Side-chain choices in a nanobody against a Citrobacter CENP-V/GFA domain-containing protein

A surface made of exposed strands and loops poses a particular chemical problem. Many of its available groups are backbone amides, carbonyls and small polar side chains, all well satisfied by water, and a binder must repay the cost of displacing that water. The site considered here, on a CENP-V/GFA domain-containing protein from Citrobacter, was largely of this kind. All structures and binding effects described below were computed, and none was measured.

The target sequence was: MWDHLIVSGNECLTEMTMSKVYTGGCLCGFIRFSAVAPKNPHTCSCSICQKHTGAYSVSWVEFDAQDVTWTGQGDKPAVWRSSDISSRAFCSHCGSSVGAIDDAPTVALLTGVFDEPQDEDLHAH

The starting nanobody (VHH) was: QLQLVESGGGLVQAGGSMRLSCAASRNIEKDLVGWHRQAPGKQRELVARILGDNTGYADSVKGRFTISRDNTKNTVYLQMNSLKVEDTAVYYCAAIDLDVKMKYWGQGTQVTVSS

Structure prediction before any mutation:
Amino acid sequence: MWDHLIVSGNECLTEMTMSKVYTGGCLCGFIRFSAVAPKNPHTCSCSICQKHTGAYSVSWVEFDAQDVTWTGQGDKPAVWRSSDISSRAFCSHCGSSVGAIDDAPTVALLTGVFDEPQDEDLHAH
Amino acid sequence: QLQLVESGGGLVQAGGSMRLSCAASRNIEKDLVGWHRQAPGKQRELVARILGDNTGYADSVKGRFTISRDNTKNTVYLQMNSLKVEDTAVYYCAAIDLDVKMKYWGQGTQVTVSS
Repeated sequence: MWDHLIVSGNECLTEMTMSKVYTGGCLCGFIRFSAVAPKNPHTCSCSICQKHTGAYSVSWVEFDAQDVTWTGQGDKPAVWRSSDISSRAFCSHCGSSVGAIDDAPTVALLTGVFDEPQDEDLHAH
Repeated sequence: QLQLVESGGGLVQAGGSMRLSCAASRNIEKDLVGWHRQAPGKQRELVARILGDNTGYADSVKGRFTISRDNTKNTVYLQMNSLKVEDTAVYYCAAIDLDVKMKYWGQGTQVTVSS
């Protein structure tokens, strides 16, 4: 149990849980996010993804909604209901496509909106 | 490493008030700091966050909860007013160091609201 540990030197042995953070946002900065624990990176070429982004194929990465913090002045992105279970997320100021927010609390974010989109944790290999 | 220690939880009657404190092991003025909560059998949810002067709240707590920071004490507070039984949860402080891109968690403090 945490409270039974012995502190050695200046470091407390009852350490906090820590996670790598991934940041990103829209083109204009009105919508920003910080997210942890990426999962299920994938690509999609379905017609909804094509119309939402204007790209033939797009790369996504998913997060539990509790693991995404919206940090910009715009707080949460604008949404448009695209199906019975999901909405498409975008910036109401600049129009950037940002993600898809599911009713089951999963958030999918487009890999292209991350500050370091090349990060290997954001892509299927 | 950043250490976070929550305090201030306990038992309170519905309609009451309580203030939680999150003491950090270093200055957190530039960090994204948030309060999360997890009720039994539910997923953890973000209830409030602060970055610089920018604050944000979950819809379920807007107007009742206030997040604030005292940089001289390296402490972030959550003032909770008009408490409801639904606010019963373990409350966790979390901070994101935006320079090193790491998120750190405290151990949590229990808040119990009785009717």

Residues are numbered sequentially along each chain, not by an antibody scheme. In the starting model, binder residues K101 and K103 of CDR3 and W105 of the framework formed backbone-to-backbone hydrogen bonds with target V21, S19 and T17, respectively, like one strand pairing with another. Around them, binder I96 rested on target V21, M102 lay across M18, S19 and K20, and Y104 covered M18. In a second patch, binder L32, L46 and R49 gathered around target T69, while binder R44 and R49 formed salt bridges with target D67 and D75. Each mutant was made from the running best, initially this design, and compared with it.

The double mutant R49→K/N54→R, in CDR2, ranked far better than the start. Binder R49 had hydrogen-bonded to the backbone of target W70 and paired with D75, whereas K49 kept the packing on T69 and hydrogen-bonded to that residue instead. Binder N54 had only grazed the target loop from T71 to Q73, but the longer R54 bonded to the backbone of T71 and G72 and took over the salt bridge with D75. Arginine plausibly suited this loop because its guanidinium group can serve several carbonyls and a carboxylate at once. The pose also shifted, bringing binder L51 onto target T71 among other changes, so neither substitution could take sole credit. Both were carried forward.

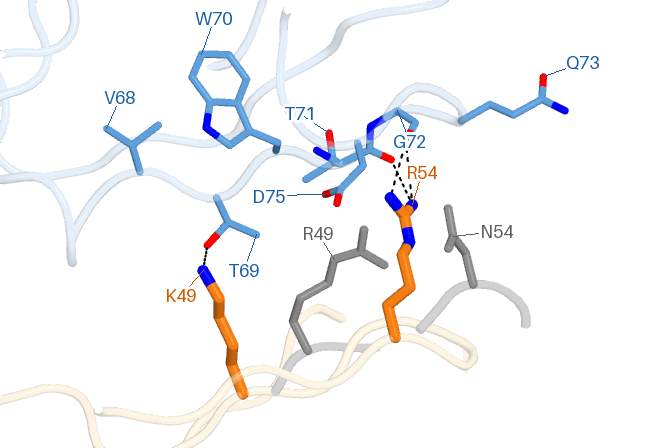
The R49→K/N54→R substitutions are shown beside target V68 to Q73 and D75, with old side chains in gray, new ones in orange and target residues in blue. These views use one predicted model apiece and draw its polar contacts as dashes; the text counts only contacts that most of the models share.

K49→H/L98→Q was predicted to destabilize the complex greatly. Binder H49 still lay against target T69 but hydrogen-bonded to the backbone of W70 instead, and nearby R54 lost both its bond to target G72 and its salt bridge with D75. In CDR3, position 98 made only glancing contact as either leucine or glutamine. The disturbance around R54 was a likely cause, although a cost from Q98 could not be excluded. The running best was retained.

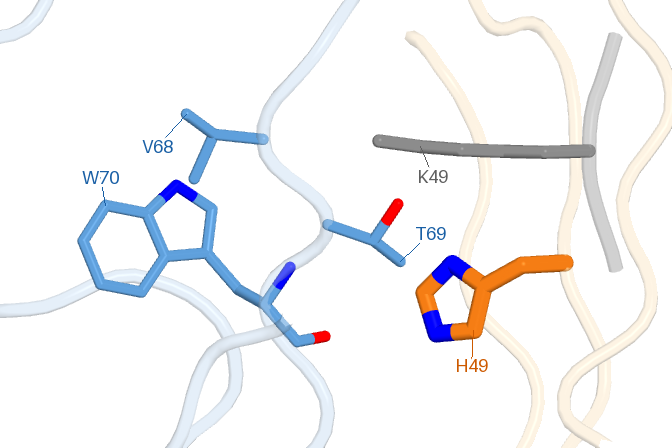
Binder K49→H is shown with target V68, T69 and W70.

The predicted effect of L32→I, in CDR1, was positive. Both isomers packed against target T69, and the only new contact arose elsewhere, between binder K103 and target V36. The β-branched isoleucine may have subtly altered how the nanobody sat, but the local contacts did not explain the gain. I32 became part of the running best.

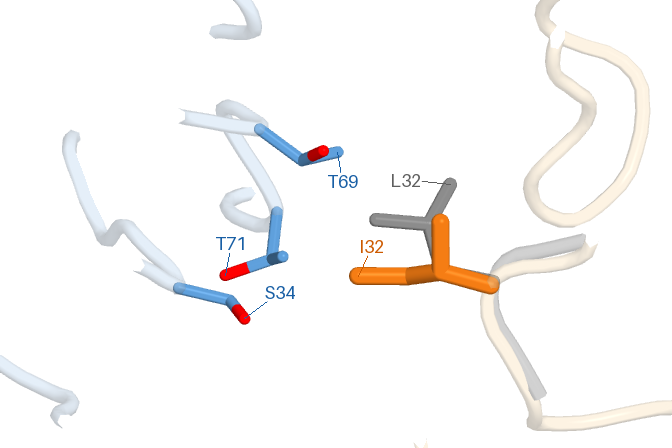
Binder L32→I is shown with target S34, T69 and T71.

M102→G, in CDR3, was expected to reduce affinity. The methionine had rested on target M18 and S19, which glycine scarcely reached, and the backbone hydrogen bond between binder W105 and target T17 disappeared as well. Glycine removes nonpolar surface and frees the main chain, so it probably loosened the paired segment. M102 was kept.

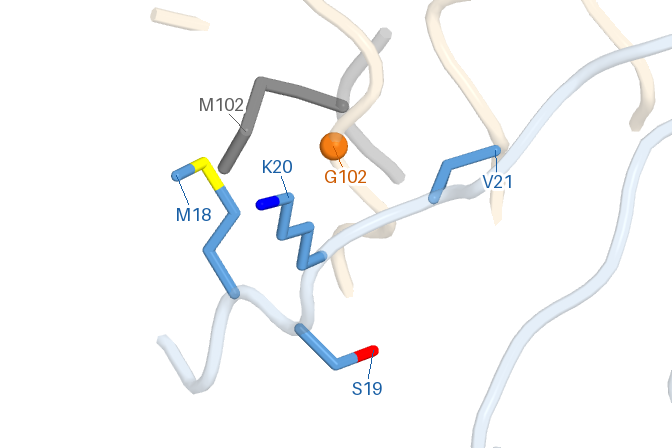
Binder M102→G is shown against target M18, S19, K20 and V21.

The CDR2 mutant R54→F ranked far worse than the running best. Arginine had supplied a hydrogen bond to the backbone of target G72, along with packing and a salt bridge at D75. Phenylalanine, which has neither a charge nor a side-chain donor, merely brushed D75. Because this substitution was made alone, it gave direct evidence that position 54 mattered, and it suggested that bulk could not replace the polar chemistry of arginine. It was not adopted.

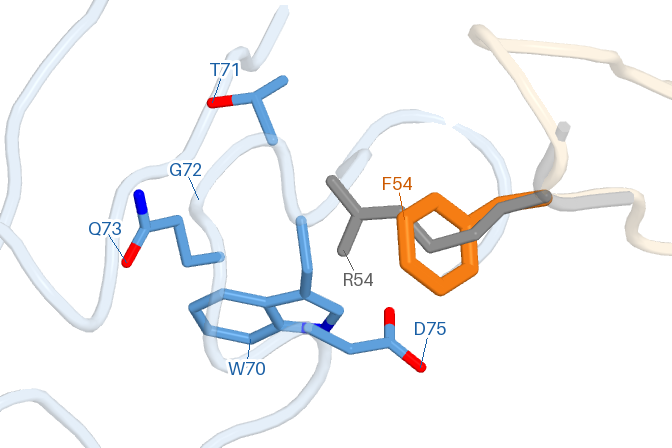
Binder R54→F is shown beside target W70 to Q73 and D75.

For Y104→N, at the end of CDR3, the predicted effect was negative. The tyrosine had lain against target M18, whereas asparagine made only marginal contact with T17 and M18. An aromatic ring offers a broad, polarizable face to a methionine, and a short amide was presumably a poor substitute. Tyrosine stayed.

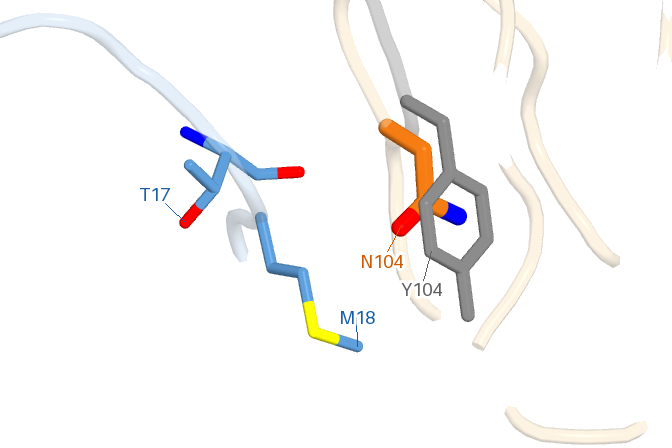
Binder Y104→N is shown with target T17 and M18.

K101→F, also in CDR3, was predicted to destabilize the complex. Phenylalanine preserved the backbone hydrogen bond with target V21 and the packing on V21 and T23, but it could not reproduce the additional hydrogen bond that lysine made to T23. Lysine apparently suited this position because its methylene chain could pack while its tip remained polar. The running best was unchanged.

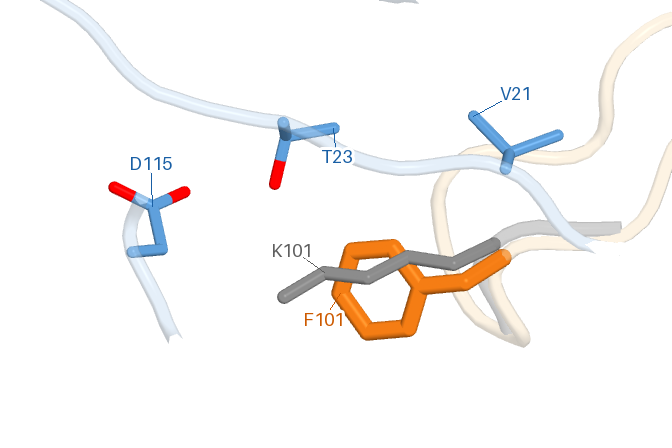
Binder K101→F is shown with target V21, T23 and D115.

M102→L ranked about the same as the running best. Leucine touched the target stretch from M18 to V21 only lightly, where methionine had packed on M18 and S19. Glycine had also given up that packing, but leucine did so without loss of the backbone bond at binder W105. An aliphatic side chain may therefore have been enough to support the segment. With no advantage predicted, methionine was retained.

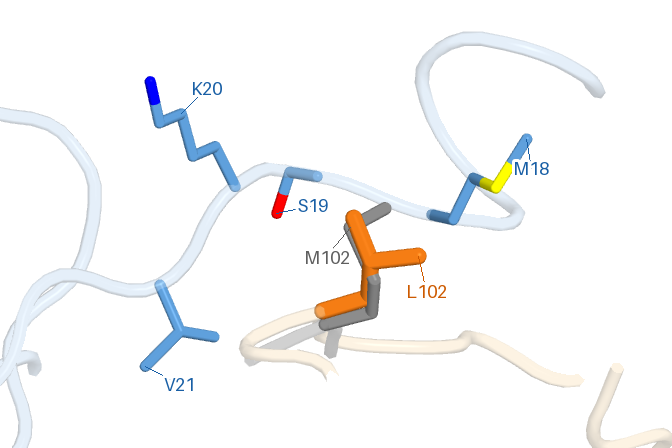
Binder M102→L is shown alongside target M18 to V21.

L98→F, in CDR3, was expected to reduce affinity sharply. Leucine had only skimmed target T23, S34 and T71, and phenylalanine packed directly on T23 and S34. At the same time, however, binder R54 lost its packing on target D75, and binder K101 lost its packing on V21. The larger ring may have acted as a wedge, gaining local contact at the expense of the fit in both patches. L98 was kept.

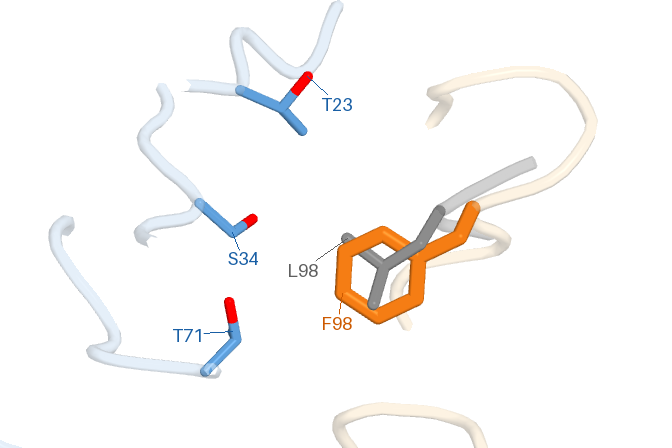
Binder L98→F is shown with target T23, S34 and T71.

The predicted effect of R54→N/M102→S was strongly negative. Returning binder position 54 to asparagine removed the hydrogen bond to target G72 and the salt bridge with D75, while S102 packed on target M18 but no longer on S19. The two costs could not be separated, although the result agreed with the single mutants that had removed the charge at 54 or the side chain at 102. Neither substitution was carried forward.

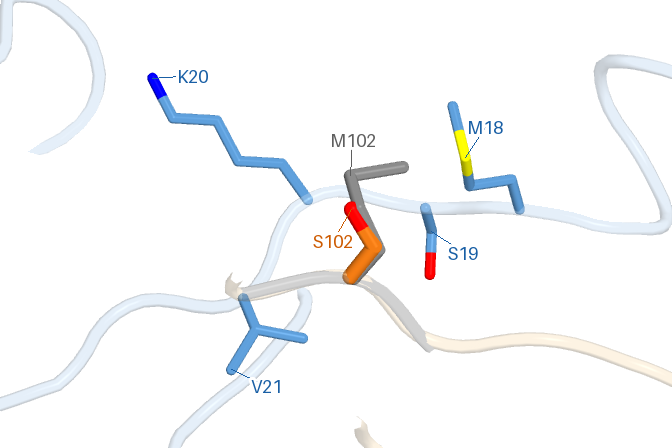
Binder M102→S is shown against target M18, S19, K20 and V21.

M102→I was predicted to leave the stability of the complex essentially unchanged. Isoleucine maintained packing on target M18 and gave up that on S19. Together with the leucine mutant, this suggested that the position tolerated different shapes among aliphatic side chains of about the size of methionine. The running best kept M102.

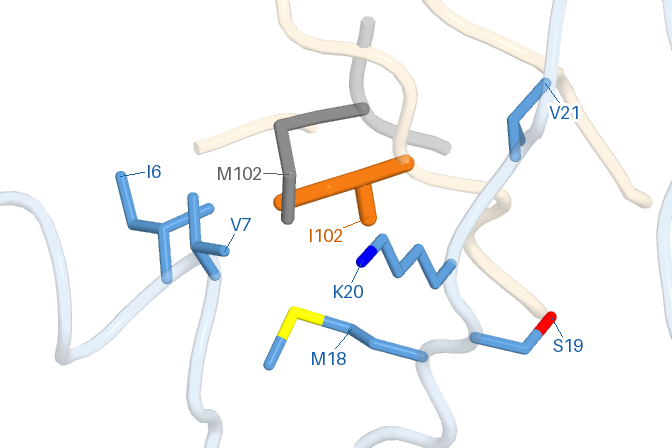
Binder M102→I is shown with target I6, V7 and M18 to V21.

G52→D/L98→F ranked far worse. Binder position 52, in CDR2, had no persistent contact with the target as either glycine or aspartate. F98 again pressed on target T23 and S34, and binder R54 again lost its packing on D75. Since L98→F alone had carried a large penalty, it could account for this result, and the aspartate evidently did not rescue it. Both substitutions were set aside.

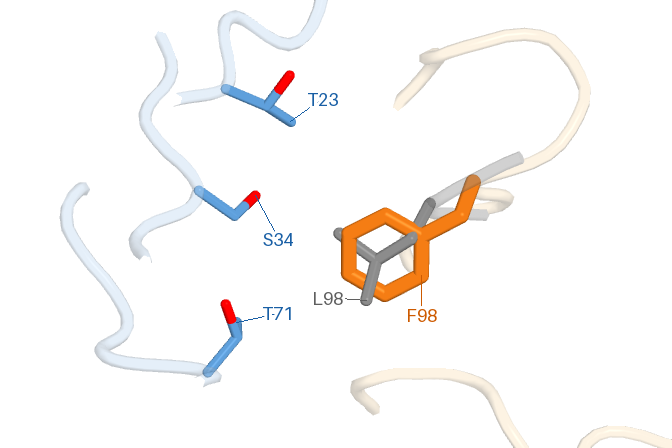
The L98→F substitution of the double mutant is shown with target T23, S34 and T71.

L51→Y, in CDR2, was expected to enhance affinity. Leucine had simply packed on target T71, whereas tyrosine kept that packing and added a hydrogen bond to the T71 backbone. Binder R54 also gained hydrogen bonds to the backbone of target W70 and Q73. A ring tipped with a hydroxyl seemed well matched to a loop with exposed peptide groups, and it may have helped to seat the nearby arginine. Y51 joined the running best.

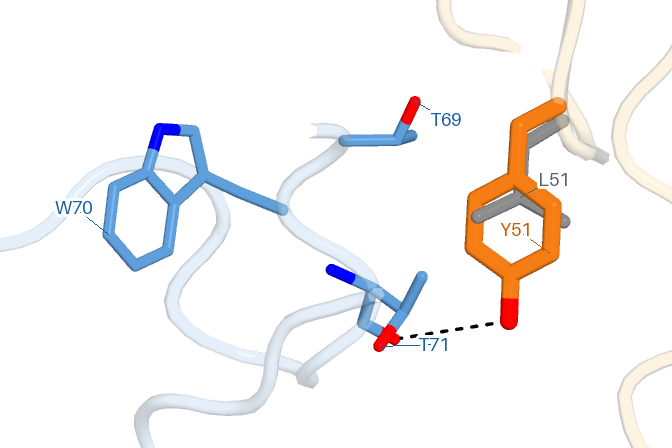
Binder L51→Y is shown with target T69, W70 and T71.

The CDR3 mutant I96→L ranked worse. Leucine retained the contact with target V21 and also reached V36, and binder K49 gained a hydrogen bond to the backbone of target Q66. Against this, binder R54 lost its bond to target Q73, and W105 lost its backbone pairing with T17. Moving the side-chain branch may have displaced the binder enough to sacrifice interactions worth more than those it gained. Isoleucine remained.

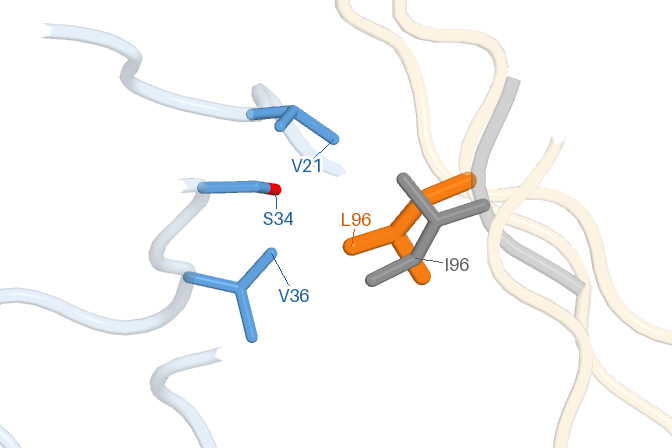
Binder I96→L is shown with target V21, S34 and V36.

M102→N was predicted to destabilize the complex. In the running best, methionine lay across target M18, S19 and K20, while asparagine packed only on M18. Isoleucine had been limited to the same contact without penalty, so polarity was the more likely explanation: an amide is costly to withdraw from water unless it finds a hydrogen-bonding partner. The substitution was not kept.

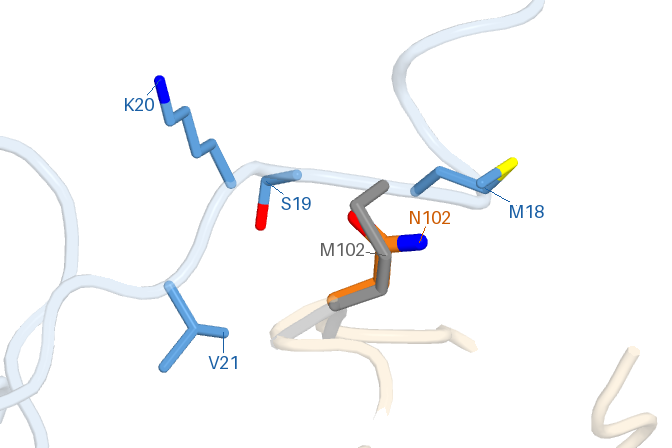
Binder M102→N is shown alongside target M18 to V21.

For K101→F/M102→Y, the predicted effect was large and negative. Binder F101 kept the backbone bond to target V21 and the packing on V21 and T23, and Y102 covered M18, S19 and K20 as methionine had, so the contacts did not explain the result. K101→F had already ranked worse alone in an earlier background. Tyrosine may have added to that cost, but it was never examined separately. The running best stood.

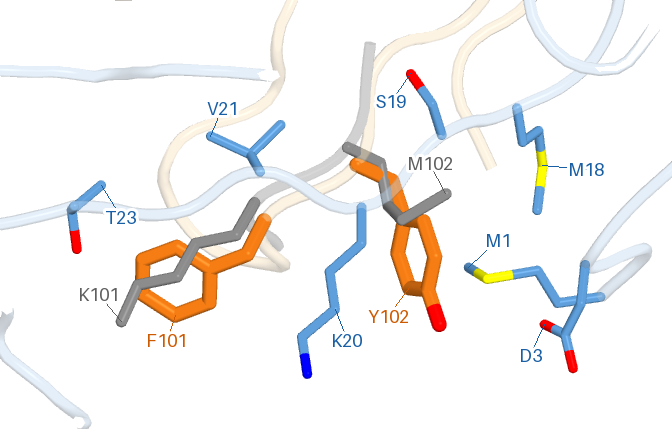
Binder K101→F/M102→Y is shown with target M1, D3, M18 to V21 and T23.

The best design overall therefore carried L32→I/R49→K/L51→Y/N54→R. It ranked far better than the start, and its interface was predicted with confidence.

Its sequence was: QLQLVESGGGLVQAGGSMRLSCAASRNIEKDIVGWHRQAPGKQRELVAKIYGDRTGYADSVKGRFTISRDNTKNTVYLQMNSLKVEDTAVYYCAAIDLDVKMKYWGQGTQVTVSS

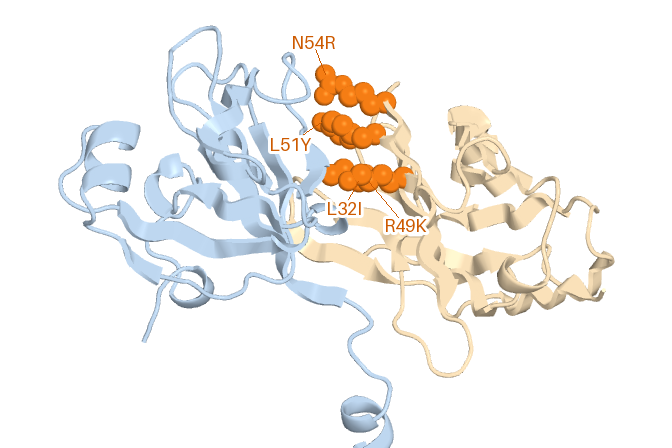
The whole final complex is shown with the target in pale blue, the binder in pale orange and the side chains that differ from the start as orange spheres.

Taken together, the predictions favored a binder that met two parts of this target with different chemistry. Along the target segment from V68 to D75, they favored hydrogen-bond donors with reach: arginine at binder position 54 to engage the loop backbone and D75, and tyrosine at 51 to pack on T71 and bond to its backbone. Isoleucine was preferred to leucine at binder position 32, against target T69. Lysine at 49 bonded to target V68 and T69 in the final model, although its contribution was never isolated.

Along the target segment from T17 to T23, the predictions favored intact backbone pairing through binder K101, K103 and W105. This was best supported by isoleucine at 96, lysine rather than phenylalanine at 101, methionine, leucine or isoleucine at 102, and tyrosine at 104 over target M18. The changes to avoid were loss of the arginine at 54, glycine or a small polar residue at 102, a short amide at 104, and phenylalanine at 98 or leucine at 96, both of which added local packing while interactions elsewhere were lost.